# Designing a nanobody against a Rhodocyclales SH3 domain-containing protein

The site on this SH3 domain-containing protein from Rhodocyclales sets nonpolar loop and helix surfaces beside acidic side chains, basic side chains and exposed backbone. A binder, here a nanobody, has to cover the nonpolar parts while accommodating the polar ones. All structures and binding effects below are computed, not measured.

Target sequence: MRRLSFAIALLCSMTSASALEFVSLANNAIVLDANSRLAKPQFILLKGTPVEQLVVLESWVKLREASGGIGWVERSAISATRSVIVTAPTADVRQAATPDAPVVFSVTRDLLLEPVDKPVGPWIKVRHRDGRSGFIEVRAVWGL

Starting nanobody: EVQLVESGGGLVQAGGSLRLSCVASGINLASNLVAWYRQPPGNERDWVATIWLGVTYYADSVKGRFTVSRDNAKNTLYLQMNSLEPEDTATYYCWDNKYDIWGQGTLVTVSS

Structure prediction before any mutation:
């Protein structure tokens, strides 16, 4: 009882330090050039955009986005929800994980998709916000 | 500068073996989704194998003959190719998903 309670408390403290490499934006956010509200705006990222966390501080996160842009947002702008962004000019989402499968729908650069499962070879299953799902080539998306 | 460099290609007889290497500089491959692709002469670039977080996947045409692996200490991706067939003749490329970067490729020619 006492040893388990002590271990649980220590494990909780240690687990709170873990950070996900890829996360998404909880809201539209202005990306700043420093971790200060007075810092210079650089660019805007839309809600749901996948980002790589480079530095995680108590109130700030330094991030990288798909085109290589880097900057700071407040930590409250980050969601643990996973997302991928289409980087190819166009790509097909197919009924099965094969190039011969019928196209369910087509997507263009900057469309956001929910990754449903782990990649299977060159394919990943994704879901569109309208509820449709299918398989897109991994090389067409970023955020994994 | 971020760079991927393939090596180990060459001419080999059918039934032979080759080991390809892809050395990364400027980036760390360890946690990234990385893959081998190949482009046969006059054809499009086809997927061969993927490694991500210790899990590997193979195209049906190479399953059981090819093995992808990664040495994190050397920041190097490998492709062991056994039981080579003339249809394996192609330029082989490594690719990193996170940086969307390709190497320049290494040519493999399998003669009958």
């Amino acid at each position: 009882m006492r040893r388990l309670s002590f271990a649980i408390a220590l494990l909780c403290s240690m687990t709170s330090a873990s950070a996900l490499e890829f996360v998404s934006l909880a809201n539209n956010a202005i990306v700043l050039d420093a971790n200060s509200r007075l810092a210079k705006p650089q660019f805007i990222l839309l809600k749901g955009t996948p980002v790589e966390q480079l530095v995680v501080l108590e109130s700030w996160v330094k991030l990288r986005e798909a085109s290589g842009g880097i900057g700071w947002v407040e930590r409250s702008a980050i969601s643990a929800t996973r997302s991928v962004i289409v980087t190819a000019p166009t790509a097909d989402v197919r009924q099965a994980a094969t190039p011969d499968a019928p196209v369910v729908f087509s997507v263009t650069r900057d469309l956001l998709l929910e990754p449903v499962d782990k990649p299977v070879g060159p394919w990943i299953k994704v879901r569109h916000r309208d509820g449709r799902s299918g398989f897109i080539e991994v090389r067409a998306v970023w955020g994994l | 500068e971020v760079q991927l460099v393939e090596s180990g290609g060459g001419l080999v007889q059918a039934g032979g073996s080759l080991r390809l290497s892809c050395v990364a500089s400027g980036i760390n491959l360890a946690s990234n989704l990385v893959a081998w692709y190949r482009q046969p002469p006059g054809n499009e670039r086809d997927w061969v194998a993927t490694i991500w977080l210790g899990v590997t996947y193979y195209a049906d045409s190479v399953k059981g003959r090819f093995t992808v692996s990664r040495d994190n200490a050397k920041n190097t991706l490998y492709l062991q190719m056994n039981s080579l067939e003339p249809e394996d003749t192609a330029t082989y490329y490594c690719w990193d998903n996170k940086y969307d970067i390709w190497g320049q490729g290494t040519l493999v020619t399998v003669s009958s």

Numbering runs sequentially along each chain rather than following an antibody scheme. Every edit is to the nanobody.

## Step 1: L33F

The L33F change is predicted to help binding and is kept. In CDR1, phenylalanine rests against target P119 and V138, as leucine did, while nanobody K98 loses a backbone hydrogen bond to target R64. These contacts do not explain the gain, though the larger ring may fill the nonpolar patch better.

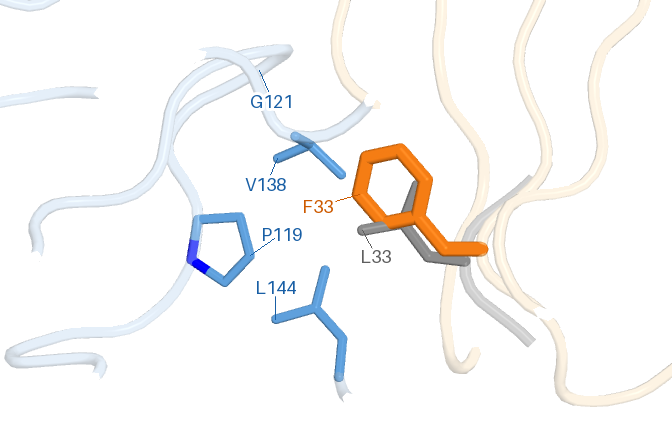
L33F beside target P119, G121, V138 and L144, with the old side chain gray, the new one orange and target residues blue. Each close-up shows one of several predicted models, with close polar atoms joined by dashes; the text goes by what most predictions agree on, which may be fewer bonds.

## Step 2: Y57L

With Y57L, the nanobody is expected to bind more loosely, so tyrosine stays. This CDR2 position keeps its contact with target G121 and adds P119, but nanobody W52 loses touch with target L144. The cost may therefore be indirect.

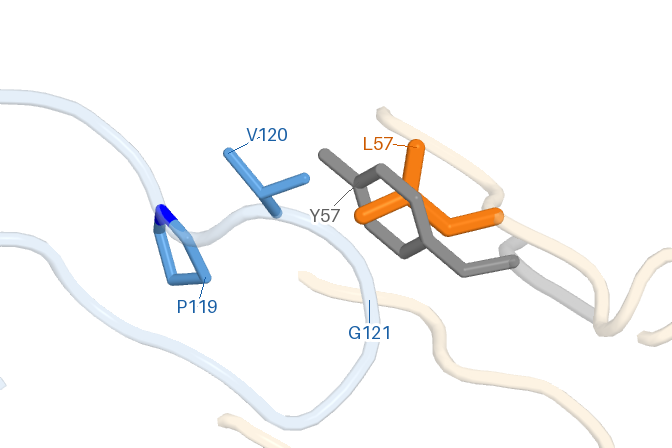
Y57L with target P119, V120 and G121.

## Step 3: F33S

The computed result for F33S is a large loss, and the edit is dropped. No reliable bound arrangement emerges. Small, polar serine probably cannot cover target P119 and V138 as the ring does.

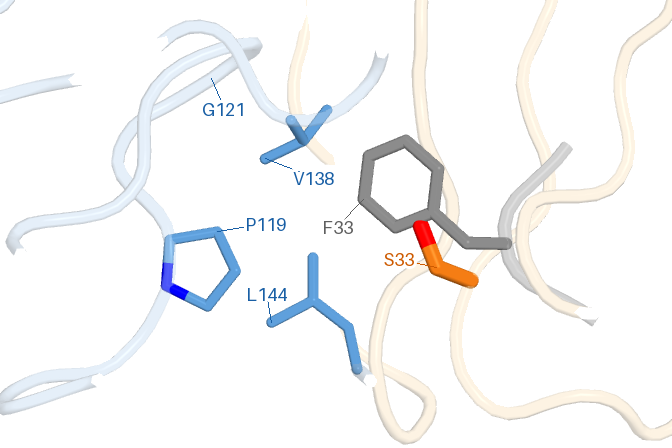
F33S with target P119, G121, V138 and L144.

## Step 4: N97V

According to the model, N97V likely weakens binding sharply, so it is discarded. This CDR3 asparagine hydrogen-bonds to the backbone of target V138 and V141. Valine's side chain cannot form such bonds, which may be why the variant has no convincing placement.

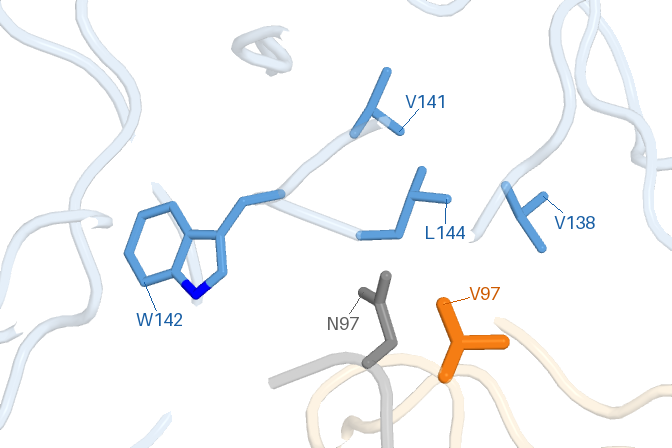
N97V with target V138, V141, W142 and L144.

## Step 5: L53D

The nanobody with L53D is predicted to bind more tightly than the best design so far, and replaces it. Leucine at this CDR2 position makes no consistent contact. Aspartate forms a salt bridge with target K118, the likely source of the gain.

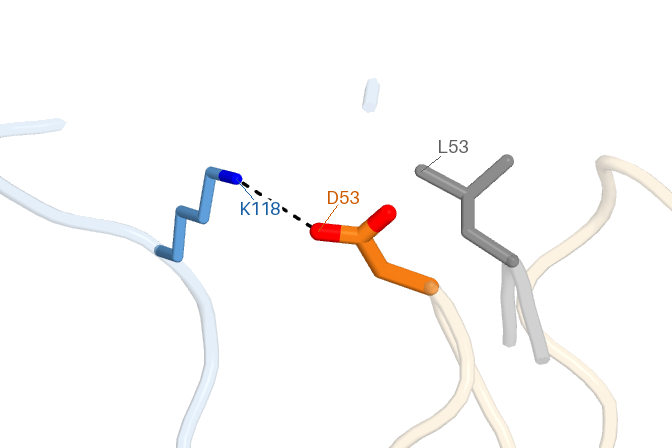
L53D with target K118.

## Step 6: F33L

The F33L reversal is predicted to hurt binding, so phenylalanine remains. In the current design the ring reaches target L144 as well as P119 and V138. Leucine reaches only the latter two, suggesting that it is too small to span the patch.

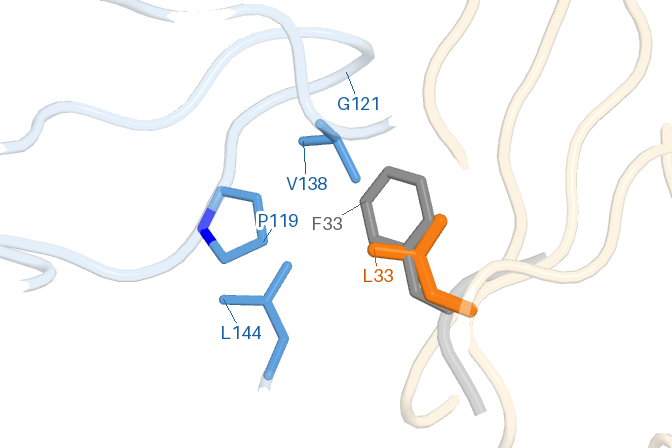
F33L with target P119, G121, V138 and L144.

## Step 7: Y57G

With Y57G, the nanobody is expected to bind about as before, and the edit is not kept. Glycine gives up tyrosine's hydrogen bond to the target P119 backbone and its packing against V120 and G121. Nanobody D53 also loses its salt bridge. New contacts may compensate: nanobody S31 hydrogen-bonds to target E21, and nanobody N97 rests against target V138.

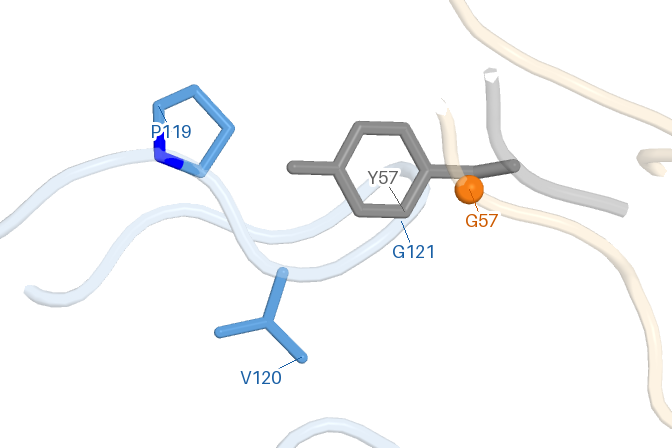
Y57G with target P119, V120 and G121.

## Step 8: T50S

The computed verdict on T50S is a gain, and it carries forward. Serine removes a methyl group from CDR2, but both residues only graze target G121, so the contacts leave the improvement unexplained.

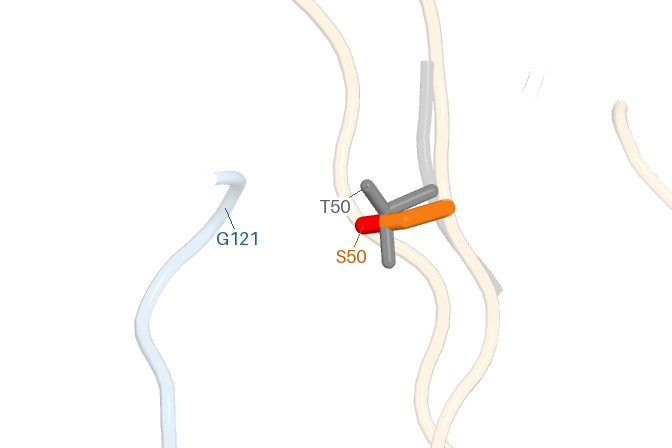
T50S with target G121.

## Step 9: N97Q

The model suggests that N97Q diminishes binding, so asparagine stays. Glutamine keeps the hydrogen bond to the target V141 backbone and touches L144, but loses the bond to V138. Its extra methylene probably places the amide poorly for bridging both backbone sites.

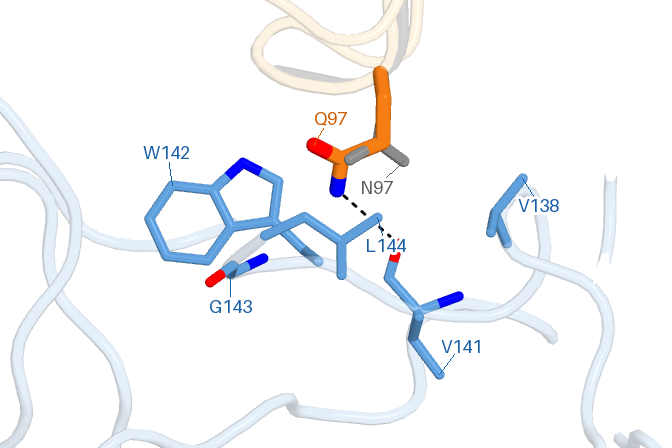
N97Q with target V138, V141, W142, G143 and L144.

## Step 10: K98E

The K98E variant is predicted to bind far more weakly than the best design so far and is set aside. This CDR3 lysine forms salt bridges with target E21 and E52, lies against F22 and E52, and hydrogen-bonds through its backbone to W142. With glutamate, the model finds no dependable complex, plausibly because attraction turns into repulsion.

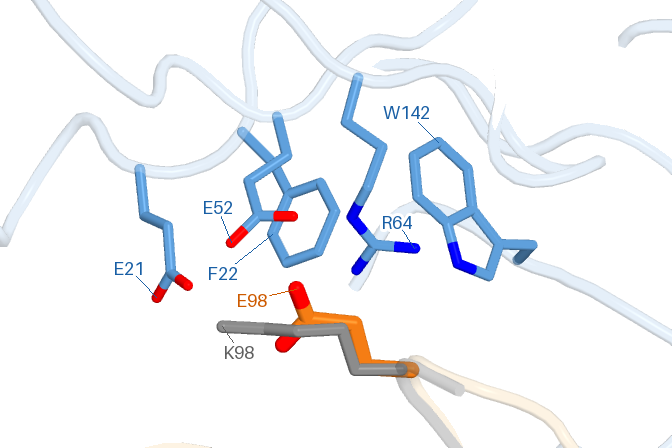
K98E laid onto the earlier design's pose, with target E21, F22, E52, R64 and W142.

## Step 11: F33L and Y57A

Together, F33L and Y57A are predicted to hurt binding, and neither is kept. Leucine retains target V138 but loses P119 and L144, while alanine loses V120 and only brushes G121. Nanobody N97 loses its bond to target V138, although framework R45 gains a backbone hydrogen bond to target R139. F33L alone was unfavorable in step 6, so alanine need not be responsible.

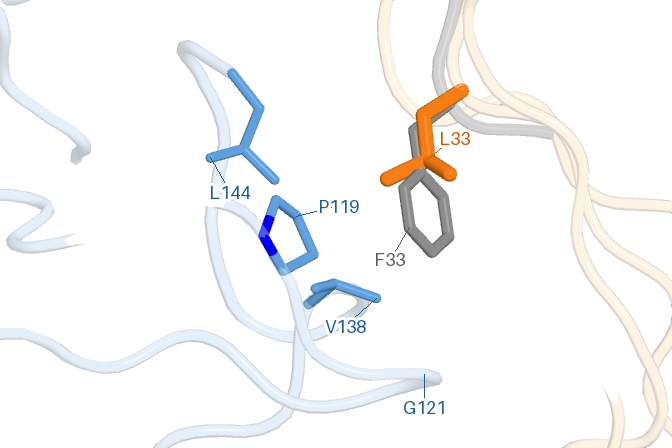
The F33L edit with target P119, G121, V138 and L144.

## Step 12: F33Y and W52Y

With F33Y and W52Y, the nanobody is expected to bind more tightly, and both carry forward. Y33 preserves the ring's contacts and adds a hydrogen bond to the target G121 backbone. In CDR2, Y52 keeps target P119 but trades tryptophan's packing against K118 and L144 for a hydrogen bond to the L144 backbone. Nanobody D53 now also packs against target K118. Both hydroxyls plausibly help, but neither edit is tested alone.

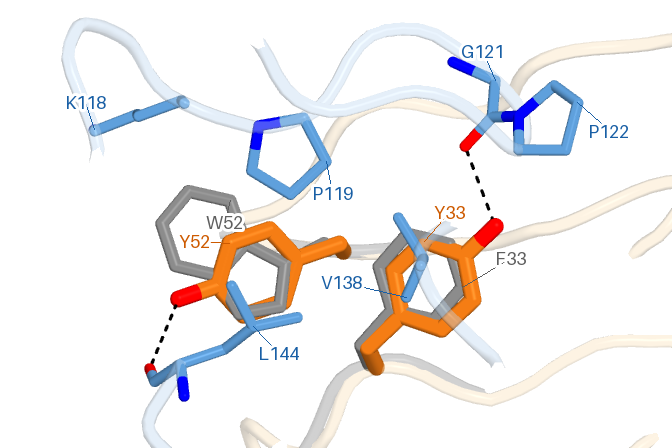
F33Y and W52Y with target K118, P119, G121, P122, V138 and L144.

## Step 13: S31K and D53W

The prediction for S31K with D53W is essentially no change, so neither is kept. In CDR1, lysine only skims target E21, as serine did. Tryptophan gives up the salt bridge and packing with target K118, and has just a glancing contact with E21. Possibly in compensation, nanobody Y52 gains packing against target L144, and nanobody Y57 touches target P119 and hydrogen-bonds to its backbone.

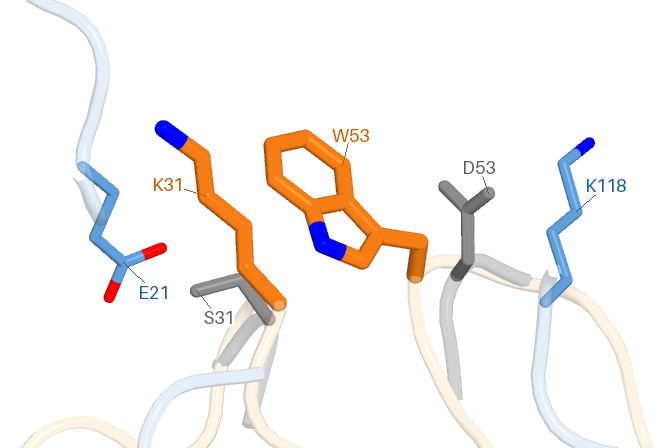
D53W and S31K with target E21 and K118.

## Step 14: K98D

By the model's account, K98D likely reduces binding severely, so lysine stays. The salt bridges to target E21 and E52 are no longer possible, and no trustworthy pose appears. The parallel with K98E points to negative charge as the problem, whatever the side chain's length.

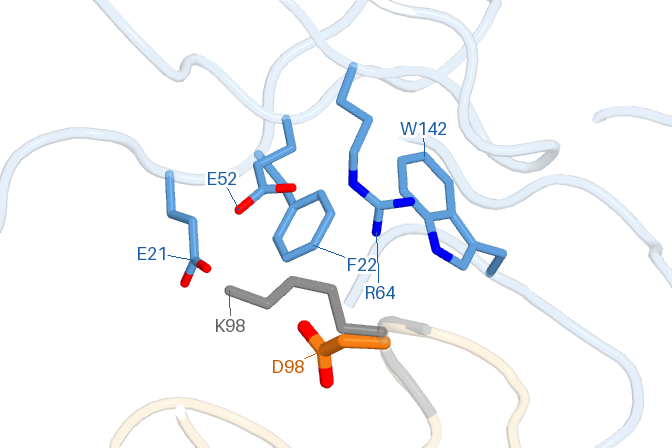
K98D laid onto the earlier design's pose, with target E21, F22, E52, R64 and W142.

## Step 15: Y33Q

The Y33Q variant is expected to bind much more weakly than the best design so far and is dropped. Of tyrosine's target partners, glutamine keeps only V138, and the nanobody shifts position. Its Y52 and N97 lose hydrogen bonds to target L144 and V141 respectively, and its D53 loses packing against target K118. A polar group apparently cannot substitute for the ring.

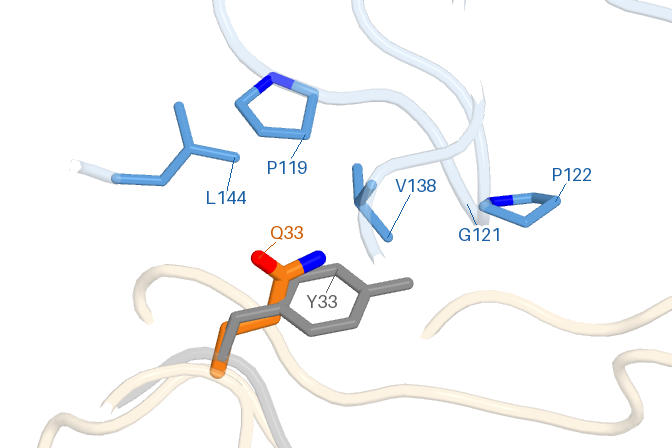
Y33Q with target P119, G121, P122, V138 and L144.

## What this target wants from a binder

The best design overall comes from step 12 and carries L33Y, T50S, W52Y and L53D. It is predicted to bind far better than the starting nanobody, with a confidently modelled interface.

Final nanobody: EVQLVESGGGLVQAGGSLRLSCVASGINLASNYVAWYRQPPGNERDWVASIYDGVTYYADSVKGRFTVSRDNAKNTLYLQMNSLEPEDTATYYCWDNKYDIWGQGTLVTVSS

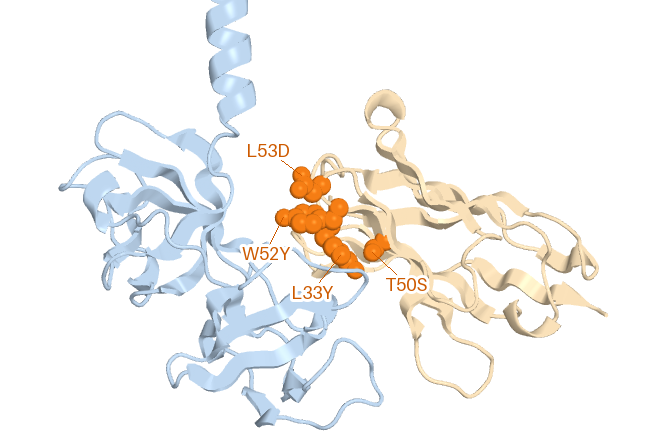
The final complex, with the target pale blue, the nanobody pale orange and side chains that differ from the start as orange spheres.

The predictions favor three nanobody anchors. Position 33 wants an aromatic ring across target P119, V138 and L144. Position 97 wants asparagine, which bridges the backbone of target V138 and V141. Position 98 wants lysine facing target E21 and E52.

Around these, the predictions favor tyrosines at 33 and 52 as a pair, serine at 50, and aspartate over leucine at 53, although the salt bridge to target K118 seems replaceable. Position 57 is less clear, since glycine matches tyrosine while leucine falls behind. Nanobody Y37, W47, W95 and Y99 supply further packing but are never varied.

The changes to avoid, on these predictions, are nonaromatic residues at 33, a longer or nonpolar side chain at 97, and negative charge at 98.